Minibinder design against an ArsR-type helix-turn-helix protein

The target was an HTH arsR-type domain-containing protein from Chloroflexi bacterium RBG_16_64_43.

Target sequence: MDHGNLTLEVQAHLLRTLAHPARLYILQLLRSGEVCVCHIQAVLGERQAAISQHLMALRAANLVRTRKEGLRVYYRIAQPHLLEALDNLRPLAIGAAGANARRAPRLRLMPSRGRCTCPRCQPGPKASSP

Starting binder, 68 residues: GKLSEDEMYHLVWGKFMEFVQDFLEEFEKEHGKVSPLSDEYYELMEKNADKHEKVFDEMMEELKKENQ

A model of the two together, with the target as the first chain:
């Protein structure tokens, strides 16, 4: 039926949105909670225009949401099943990649010291009080 | 008071994202809506990436001068 074709096209479009290593990297950064755009840029080390393109695409696909706090823009996962889907996709991707998968390094989730002042990098002057 | 480099970066990122959004809206006024999930959208953003990077750099430079 037409609804079946629309579902496949929506699924294909979602996969196309996710078919960028930087976007998958960003989503992994968000697994532990929201992060600021500075943290994302500092970890990925890509150009600002490229980071903005990825974030805009993820936001337009409703895969992430934003929250402003002072000067900082924070990103978080917007779809609760997204990370489960990526986790299920991982063994398939590893199997298809073969030898390339055996040499993949662990993802760095923290930037070099001093590059970002978000709560994950600098939890505060003495602690979150009390 | 003076902003730290990290604070300046966050301020500029906010302004930059607004600039990119405005750029897309201007493009759509002339060429019709472009789905953010389409290949056309991604090609448009890639095509303009160098120009947008310059805009970001200029915003940083202006803020650094004001922060002196």
């Amino acid at each position: 039926m037409d609804h079946g074709n629309l579902t496949l096209e929506v699924q294909a479009h979602l996969l196309r949105t996710l078919a960028h290593p930087a976007r998958l990297y960003i989503l992994q950064l968000l697994r532990s909670g929201e992060v600021c755009v500075c943290h994302i840029q500092a970890v990925l080390g890509e150009r600002q225009a490229a980071i903005s393109q990825h974030l805009m695409a993820l936001r337009a696909a409703n895969l992430v949401r934003t929250r402003k706090e002072g000067l900082r823009v924070y990103y978080r996962i917007a779809q609760p099943h997204l990370l489960e889907a990526l986790d299920n996709l991982r063994p398939l991707a590893i199997g298809a990649a073969g030898a390339n998968a055996r040499r993949a390094p662990r993802l760095r989730l923290m930037p070099s010291r001093g590059r970002c002042t978000c709560p994950r990098c600098q939890p505060g002057p003495k602690a979150s009080s009390p | 008071g003076k902003l730290s480099e990290d604070e300046m970066y966050h301020l500029v990122w906010g302004k930059f994202m607004e600039f990119v959004q405005d750029f897309l809206e201007e493009f759509e006024k002339e060429h019709g809506k472009v789905s953010p999930l389409s290949d056309e959208y991604y090609e448009l953003m890639e095509k303009n990436a160098d120009k947008h990077e310059k805009v970001f750099d200029e915003m940083m430079e202006e803020l650094k001068k004001e922060n002196q």

The site took in the target helix bearing Q48, S52 and M56, the preceding R47, a patch around C38, and residues near L71 and T117. The binder met it with two helices and their connecting loop. All structures and binding outcomes here were computed, not measured.

Variant 1. Replacing E with L at position 53, in the binder's second helix, sent computed binding sharply down. Glutamate had rested against target R47 and Q48 and hydrogen-bonded to the backbone of Q48 and A49. Leucine cannot make those bonds, which may explain why no reliable pose emerged.

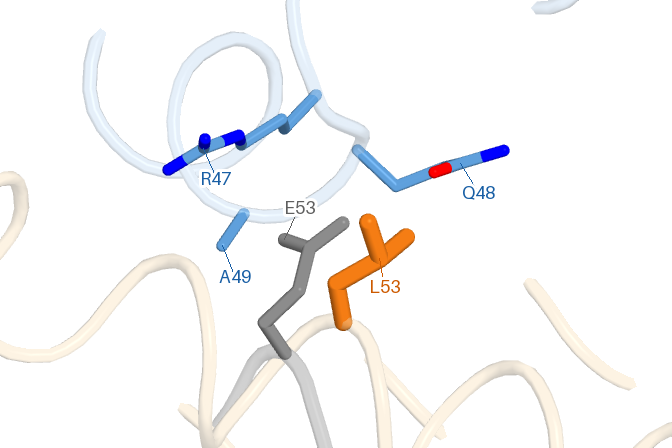
E to L at position 53 near target R47, Q48 and A49, with the old side chain gray, the new one orange and target residues blue. In every panel, a dashed line is a polar contact in that particular model; the text follows the consensus of the predictions, so the two can differ.

Variant 2. E to K at position 53 gave a much poorer predicted binder, with no dependable pose. Lysine cannot accept the backbone hydrogen bonds, and its positive charge was probably unwelcome beside target R47.

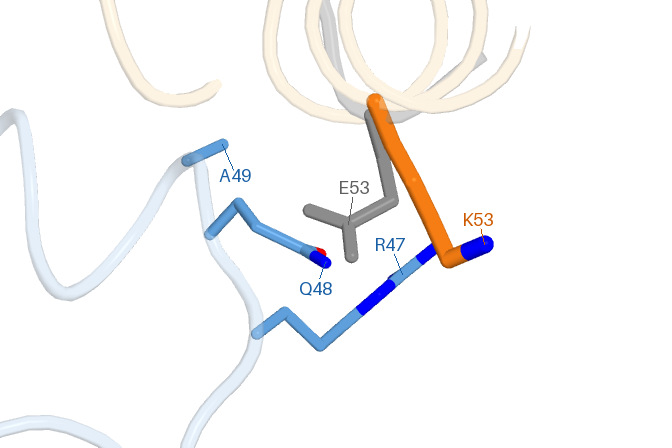
E to K at position 53, with target R47, Q48 and A49.

Variant 3. With E to Q at position 7, in the first helix, computed binding held about level. Both side chains lay against target L71, suggesting that this contact needed no negative charge. The starting binder remained the working design.

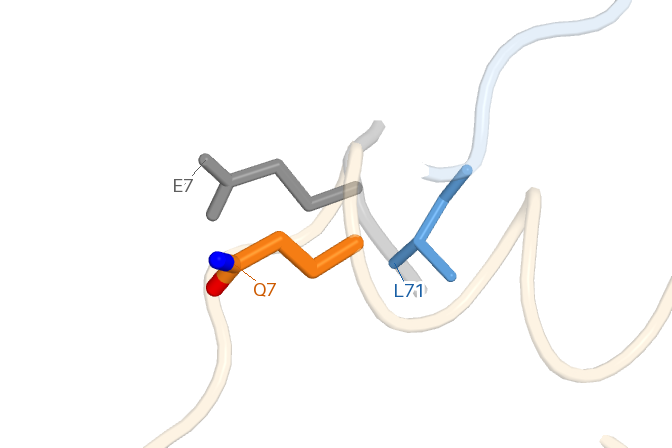
E to Q at position 7, with target L71.

Variant 4. Y to I at position 9, H to Y at 52 and E to R at 53 together drove computed binding far down. Binder Y9 had touched target C38 and hydrogen-bonded to Q48, while H52 only grazed target A49. The pose became uncertain. Another positive charge near R47 was a plausible cause, as was losing the tyrosine.

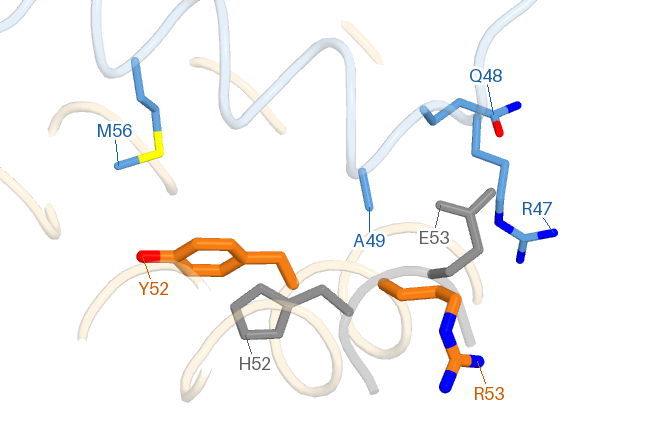
E to R at position 53 and H to Y at 52, with target R47, Q48, A49 and M56.

Variant 5. S to L at position 38, E to D at 46 and D to M at 50 made a poorer predicted binder, which could not be placed reliably. Binder S38 and E46 had made little or no contact, but D50 had formed a salt bridge with target R47. Removing that charge pair was the likeliest cost, though it was not tested alone.

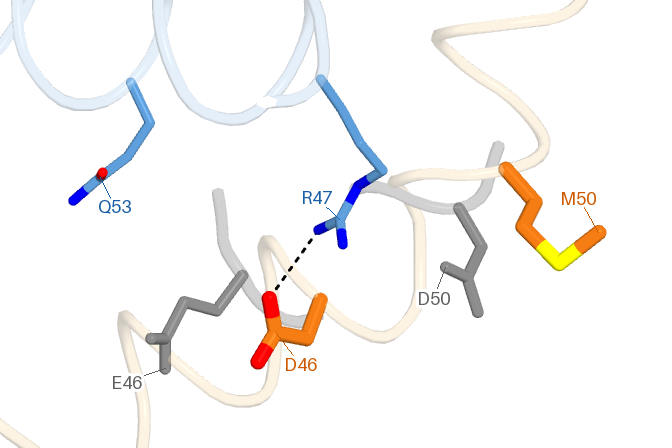
D to M at position 50 and E to D at 46, with target R47 and Q53.

Variant 6. Computed binding went down with E to K at position 7. The pose that had held this residue against target L71 became doubtful. Since neutral glutamine was tolerated, the added positive charge may have been the problem, perhaps through repulsion from target R72.

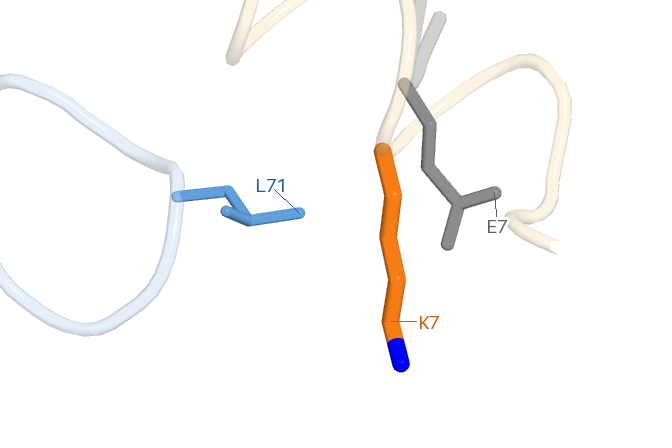
E to K at position 7, with target L71.

Variant 7. D to S at position 6 with Y to K at 42 lowered computed binding. Serine kept a hydrogen bond to target T117 but lost the salt bridge to R72, and lysine, like the tyrosine, only brushed target Q53. Binder Y9 lost its hold on Q48, and W13 its contact with S52. New contacts, including a salt bridge from binder E18 to target K68, apparently did not compensate.

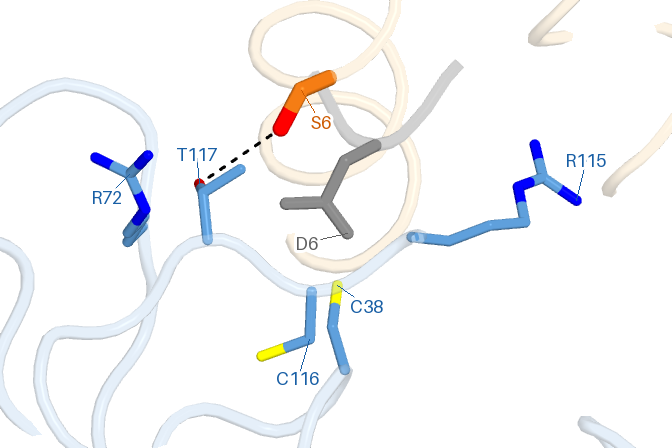
D to S at position 6, with target C38, R72, R115, C116 and T117.

Variant 8. Y to F at position 41, in the second helix, raised computed binding. Tyrosine had only skimmed target M56 and A57, whereas phenylalanine settled against Q53 and M56. Dropping the hydroxyl probably suited the ring to the nonpolar methionine. Binder Y9 also gained target V37, and W13 exchanged Q48 for L55. This became the working design.

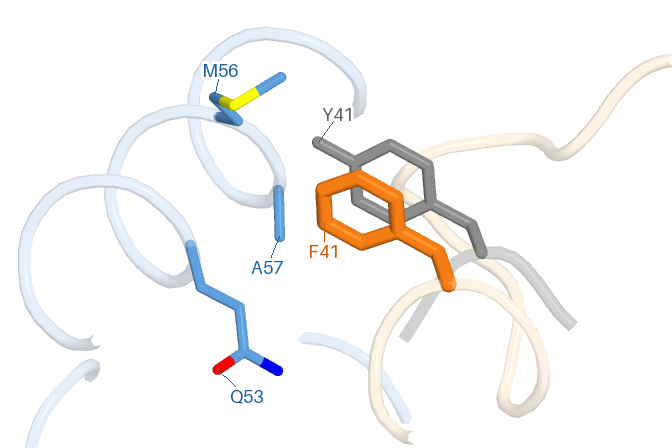
Y to F at position 41, with target Q53, M56 and A57.

Variant 9. L to M at position 37, E to D at 53 and F to H at 56 produced a better predicted binder. The shorter aspartate kept the backbone bonds to target Q48 and A49 and added a salt bridge to R47. Histidine added a hydrogen bond to Q48 that phenylalanine could not offer. In the loop, methionine retained target A60 and A61 but lost H13. The polar gains may have helped, though no replacement was isolated. All three were carried forward.

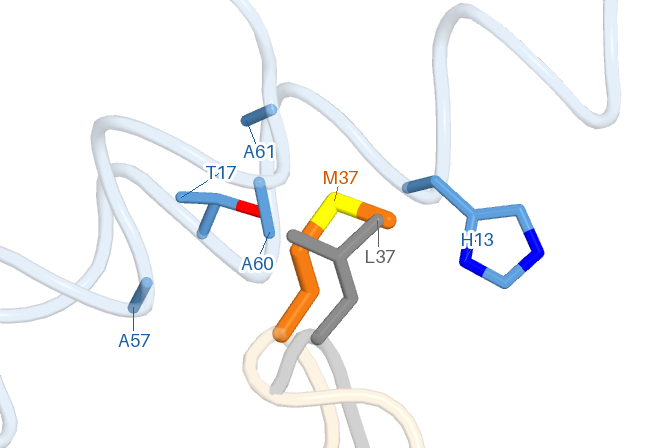
L to M at position 37, with target H13, T17, A57, A60 and A61.

Variant 10. Computed binding fell after P to V at position 36 and M to L at 37. Valine touched target M56 and A60 just as proline had, and leucine added A57 to the contacts with A60 and A61. The contacts did not explain the decline, though the loop may have missed proline's rigidity.

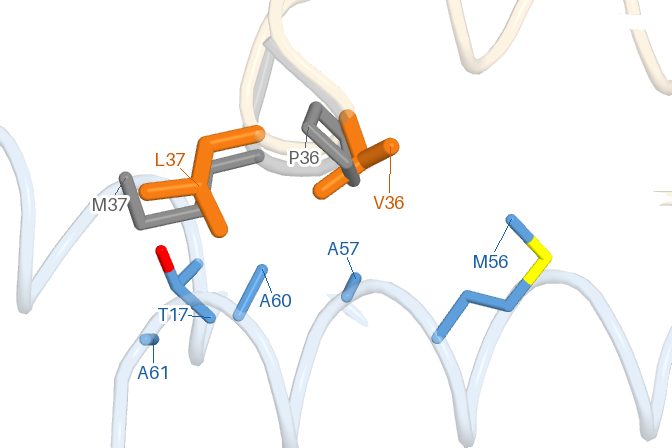
M to L at position 37 and P to V at 36, with target T17, M56, A57, A60 and A61.

Variant 11. M to E at position 17, Y to F at 42 and H to F at 56 yielded a poorer predicted binder. Glutamate traded methionine's packing on target S52 and M56 for a hydrogen bond to S52. Position 42 kept target H20 and Q53, while position 56 lost its hydrogen bond to Q48. Either loss could have mattered.

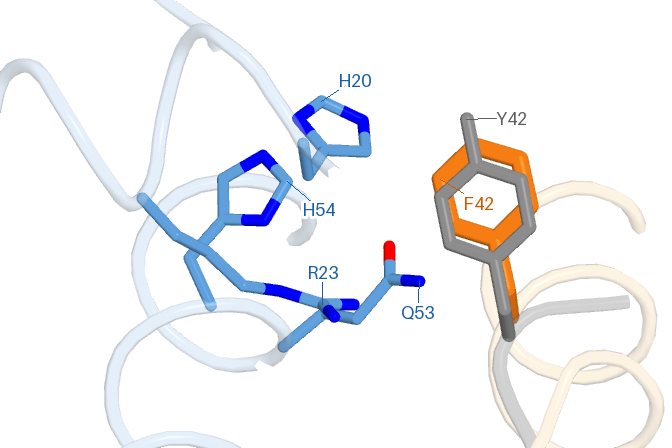
Y to F at position 42, with target H20, R23, Q53 and H54.

Variant 12. W to L at position 13 and M to A at 45 brought computed binding steeply down, leaving no trustworthy pose. Tryptophan had spanned target V37, I51, S52, L55 and V73, and methionine had leaned on Q53. Both replacements were smaller, and leucine probably could not fill the broad, mostly nonpolar patch under the indole ring.

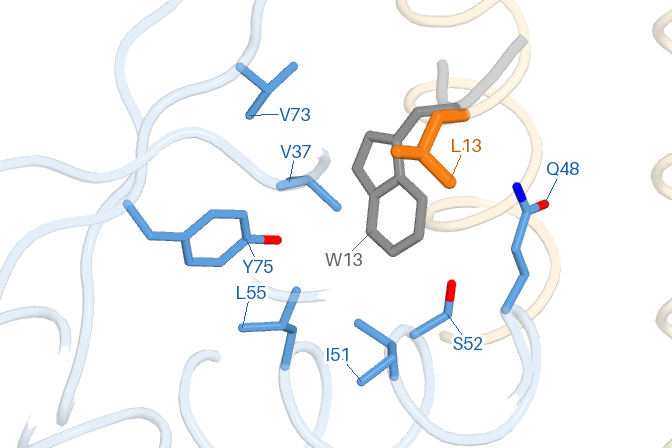
W to L at position 13, with target V37, Q48, I51, S52, L55, V73 and Y75.

Variant 13. H to Y at position 10, A to R at 49 and D to I at 50 gave a far poorer predicted binder with an unresolved pose. Histidine had fitted among target C36, C38, L71, R72 and V73, where tyrosine may have been too large. The other replacements put a positive charge by target R47 and removed a salt bridge to it.

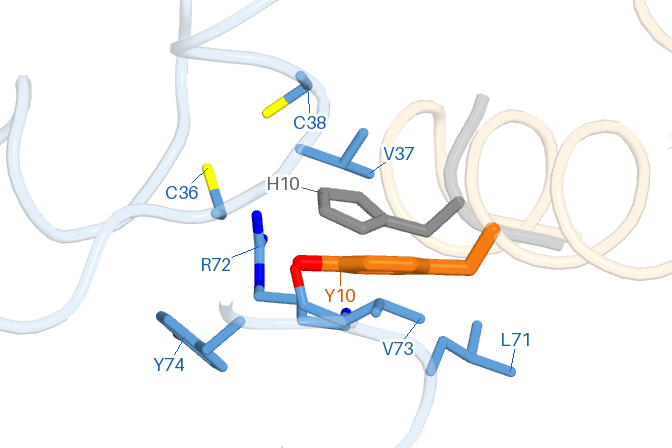
H to Y at position 10, overlaid on the earlier design's pose, with target C36, C38, L71, R72 and V73.

Variant 14. Computed binding dropped heavily with D to I at position 6, Y to L at 9 and D to I at 53. The old side chains had made polar bonds to target R72 and T117, to Q48, and to R47 and the adjoining backbone, respectively. Hydrocarbon side chains could supply none of these, a likely reason that no convincing pose remained.

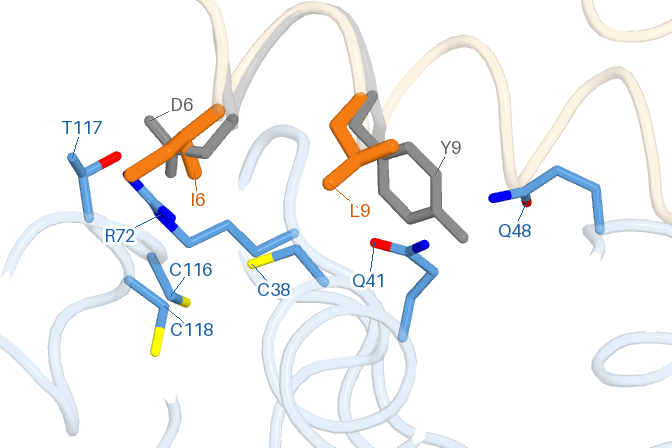
Y to L at position 9 and D to I at 6, overlaid on the earlier design's pose, with target C38, Q41, Q48, R72 and T117.

Variant 15. G to P at position 14 and H to I at 52 sent computed binding up. Glycine had lacked any steady contact, but proline reached target V73, and isoleucine sat against target A49, which histidine had hardly met. Binder W13 gained a hydrogen bond to Y75, while D6 gave up R72 for C38 and the T117 backbone. Proline usually strains a helix, but the added nonpolar contact may have outweighed that. The pair entered the working design.

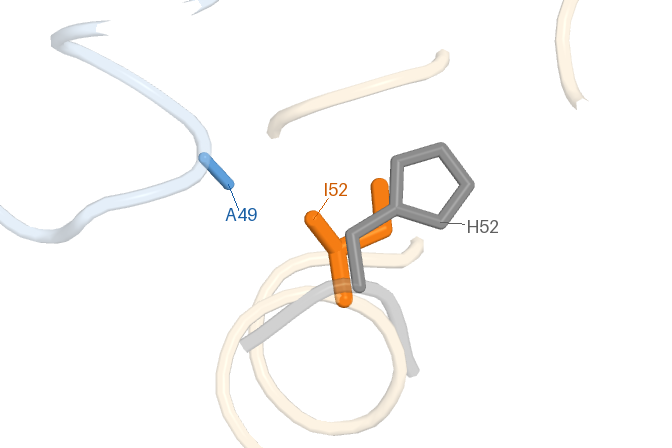
H to I at position 52, with target A49.

Variant 16. D to K at position 6, Y to R at 9 and F to N at 16 made a much poorer predicted binder, lacking a credible pose. Aspartate had bonded to target T117, tyrosine had covered V37, C38, Q41 and Q48, and phenylalanine had lain on Q48 and S52. Losing two rings and adding positive charge near an arginine-bearing surface could both have contributed.

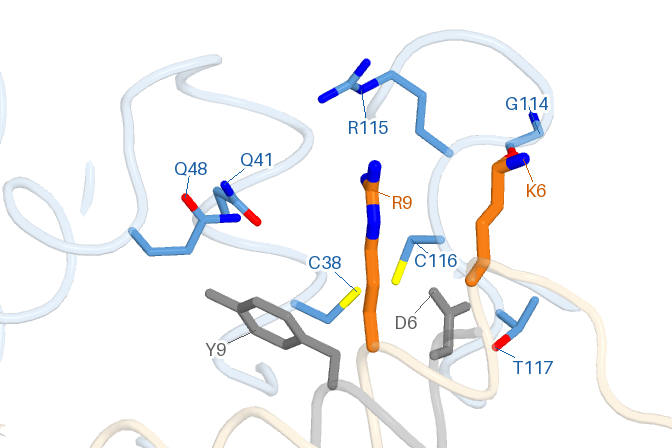
D to K at position 6 and Y to R at 9, with target C38, Q41, Q48, R115 and T117.

Variant 17. After H to W at position 10, D to W at 50 and D to N at 53, computed binding went far down. The binder shifted, none of the new residues held a steady contact, and binder D6 lost target C38 and T117. Tryptophan may have crowded the histidine's niche, and neither charge partner for target R47 remained.

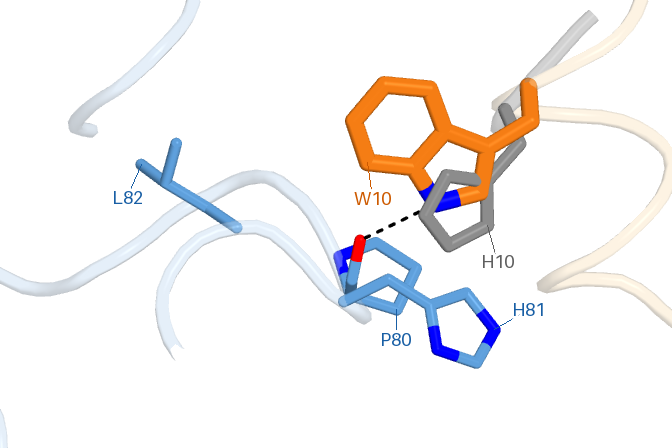
H to W at position 10, with the old binder overlaid on the new pose and target P80, H81 and L82.

Variant 18. P to L at position 36, D to I at 53 and H to S at 56 cut computed binding severely and left the pose in doubt. Proline had touched target M56 and A60, and histidine Q48. Losing the aspartate's bonds to R47 and the adjoining backbone may have sufficed, given the earlier result with leucine at position 53.

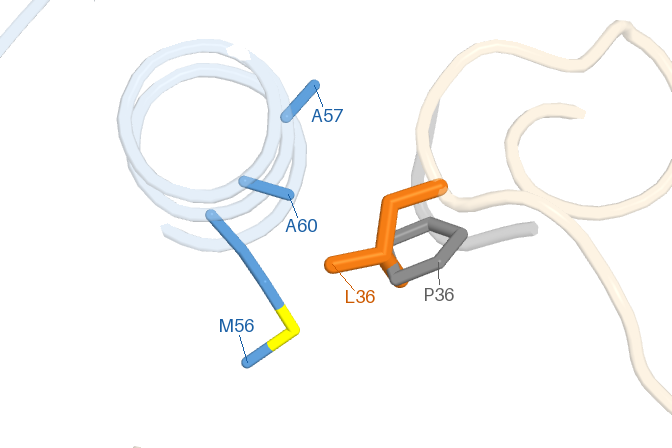
P to L at position 36, with target M56, A57 and A60.

The best design was variant 15, a far better predicted binder than the start, with a confidently modelled interface. It carried P14, M37, F41, I52, D53 and H56.

Final sequence: GKLSEDEMYHLVWPKFMEFVQDFLEEFEKEHGKVSPMSDEFYELMEKNADKIDKVHDEMMEELKKENQ

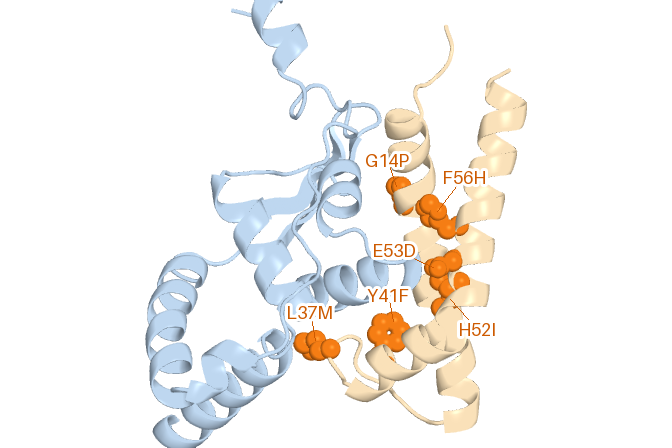
The final complex, with the target pale blue, the binder pale orange and side chains that differ from the start as orange spheres.

The predictions favored an acidic side chain at binder position 53, capping the backbone of target Q48 and A49, with D53 and D50 both pairing with R47. They also favored phenylalanine over tyrosine at position 41, against target M56. Evidence elsewhere came mostly from combined replacements. It supported binder D6 by target T117, Y9 by Q48, a compact H10 between C38 and V73, and a large W13 over V37, I51 and L55. Nonpolar P14, M17, P36, M37 and I52 lined the target's V73, M56, A60 and A49, with H56 beside Q48. The changes to avoid were nonpolar or positive residues at position 53, lysine at 7 and, less certainly, a bulkier ring at 10, a smaller side chain at 13, or loss of the acid at 50.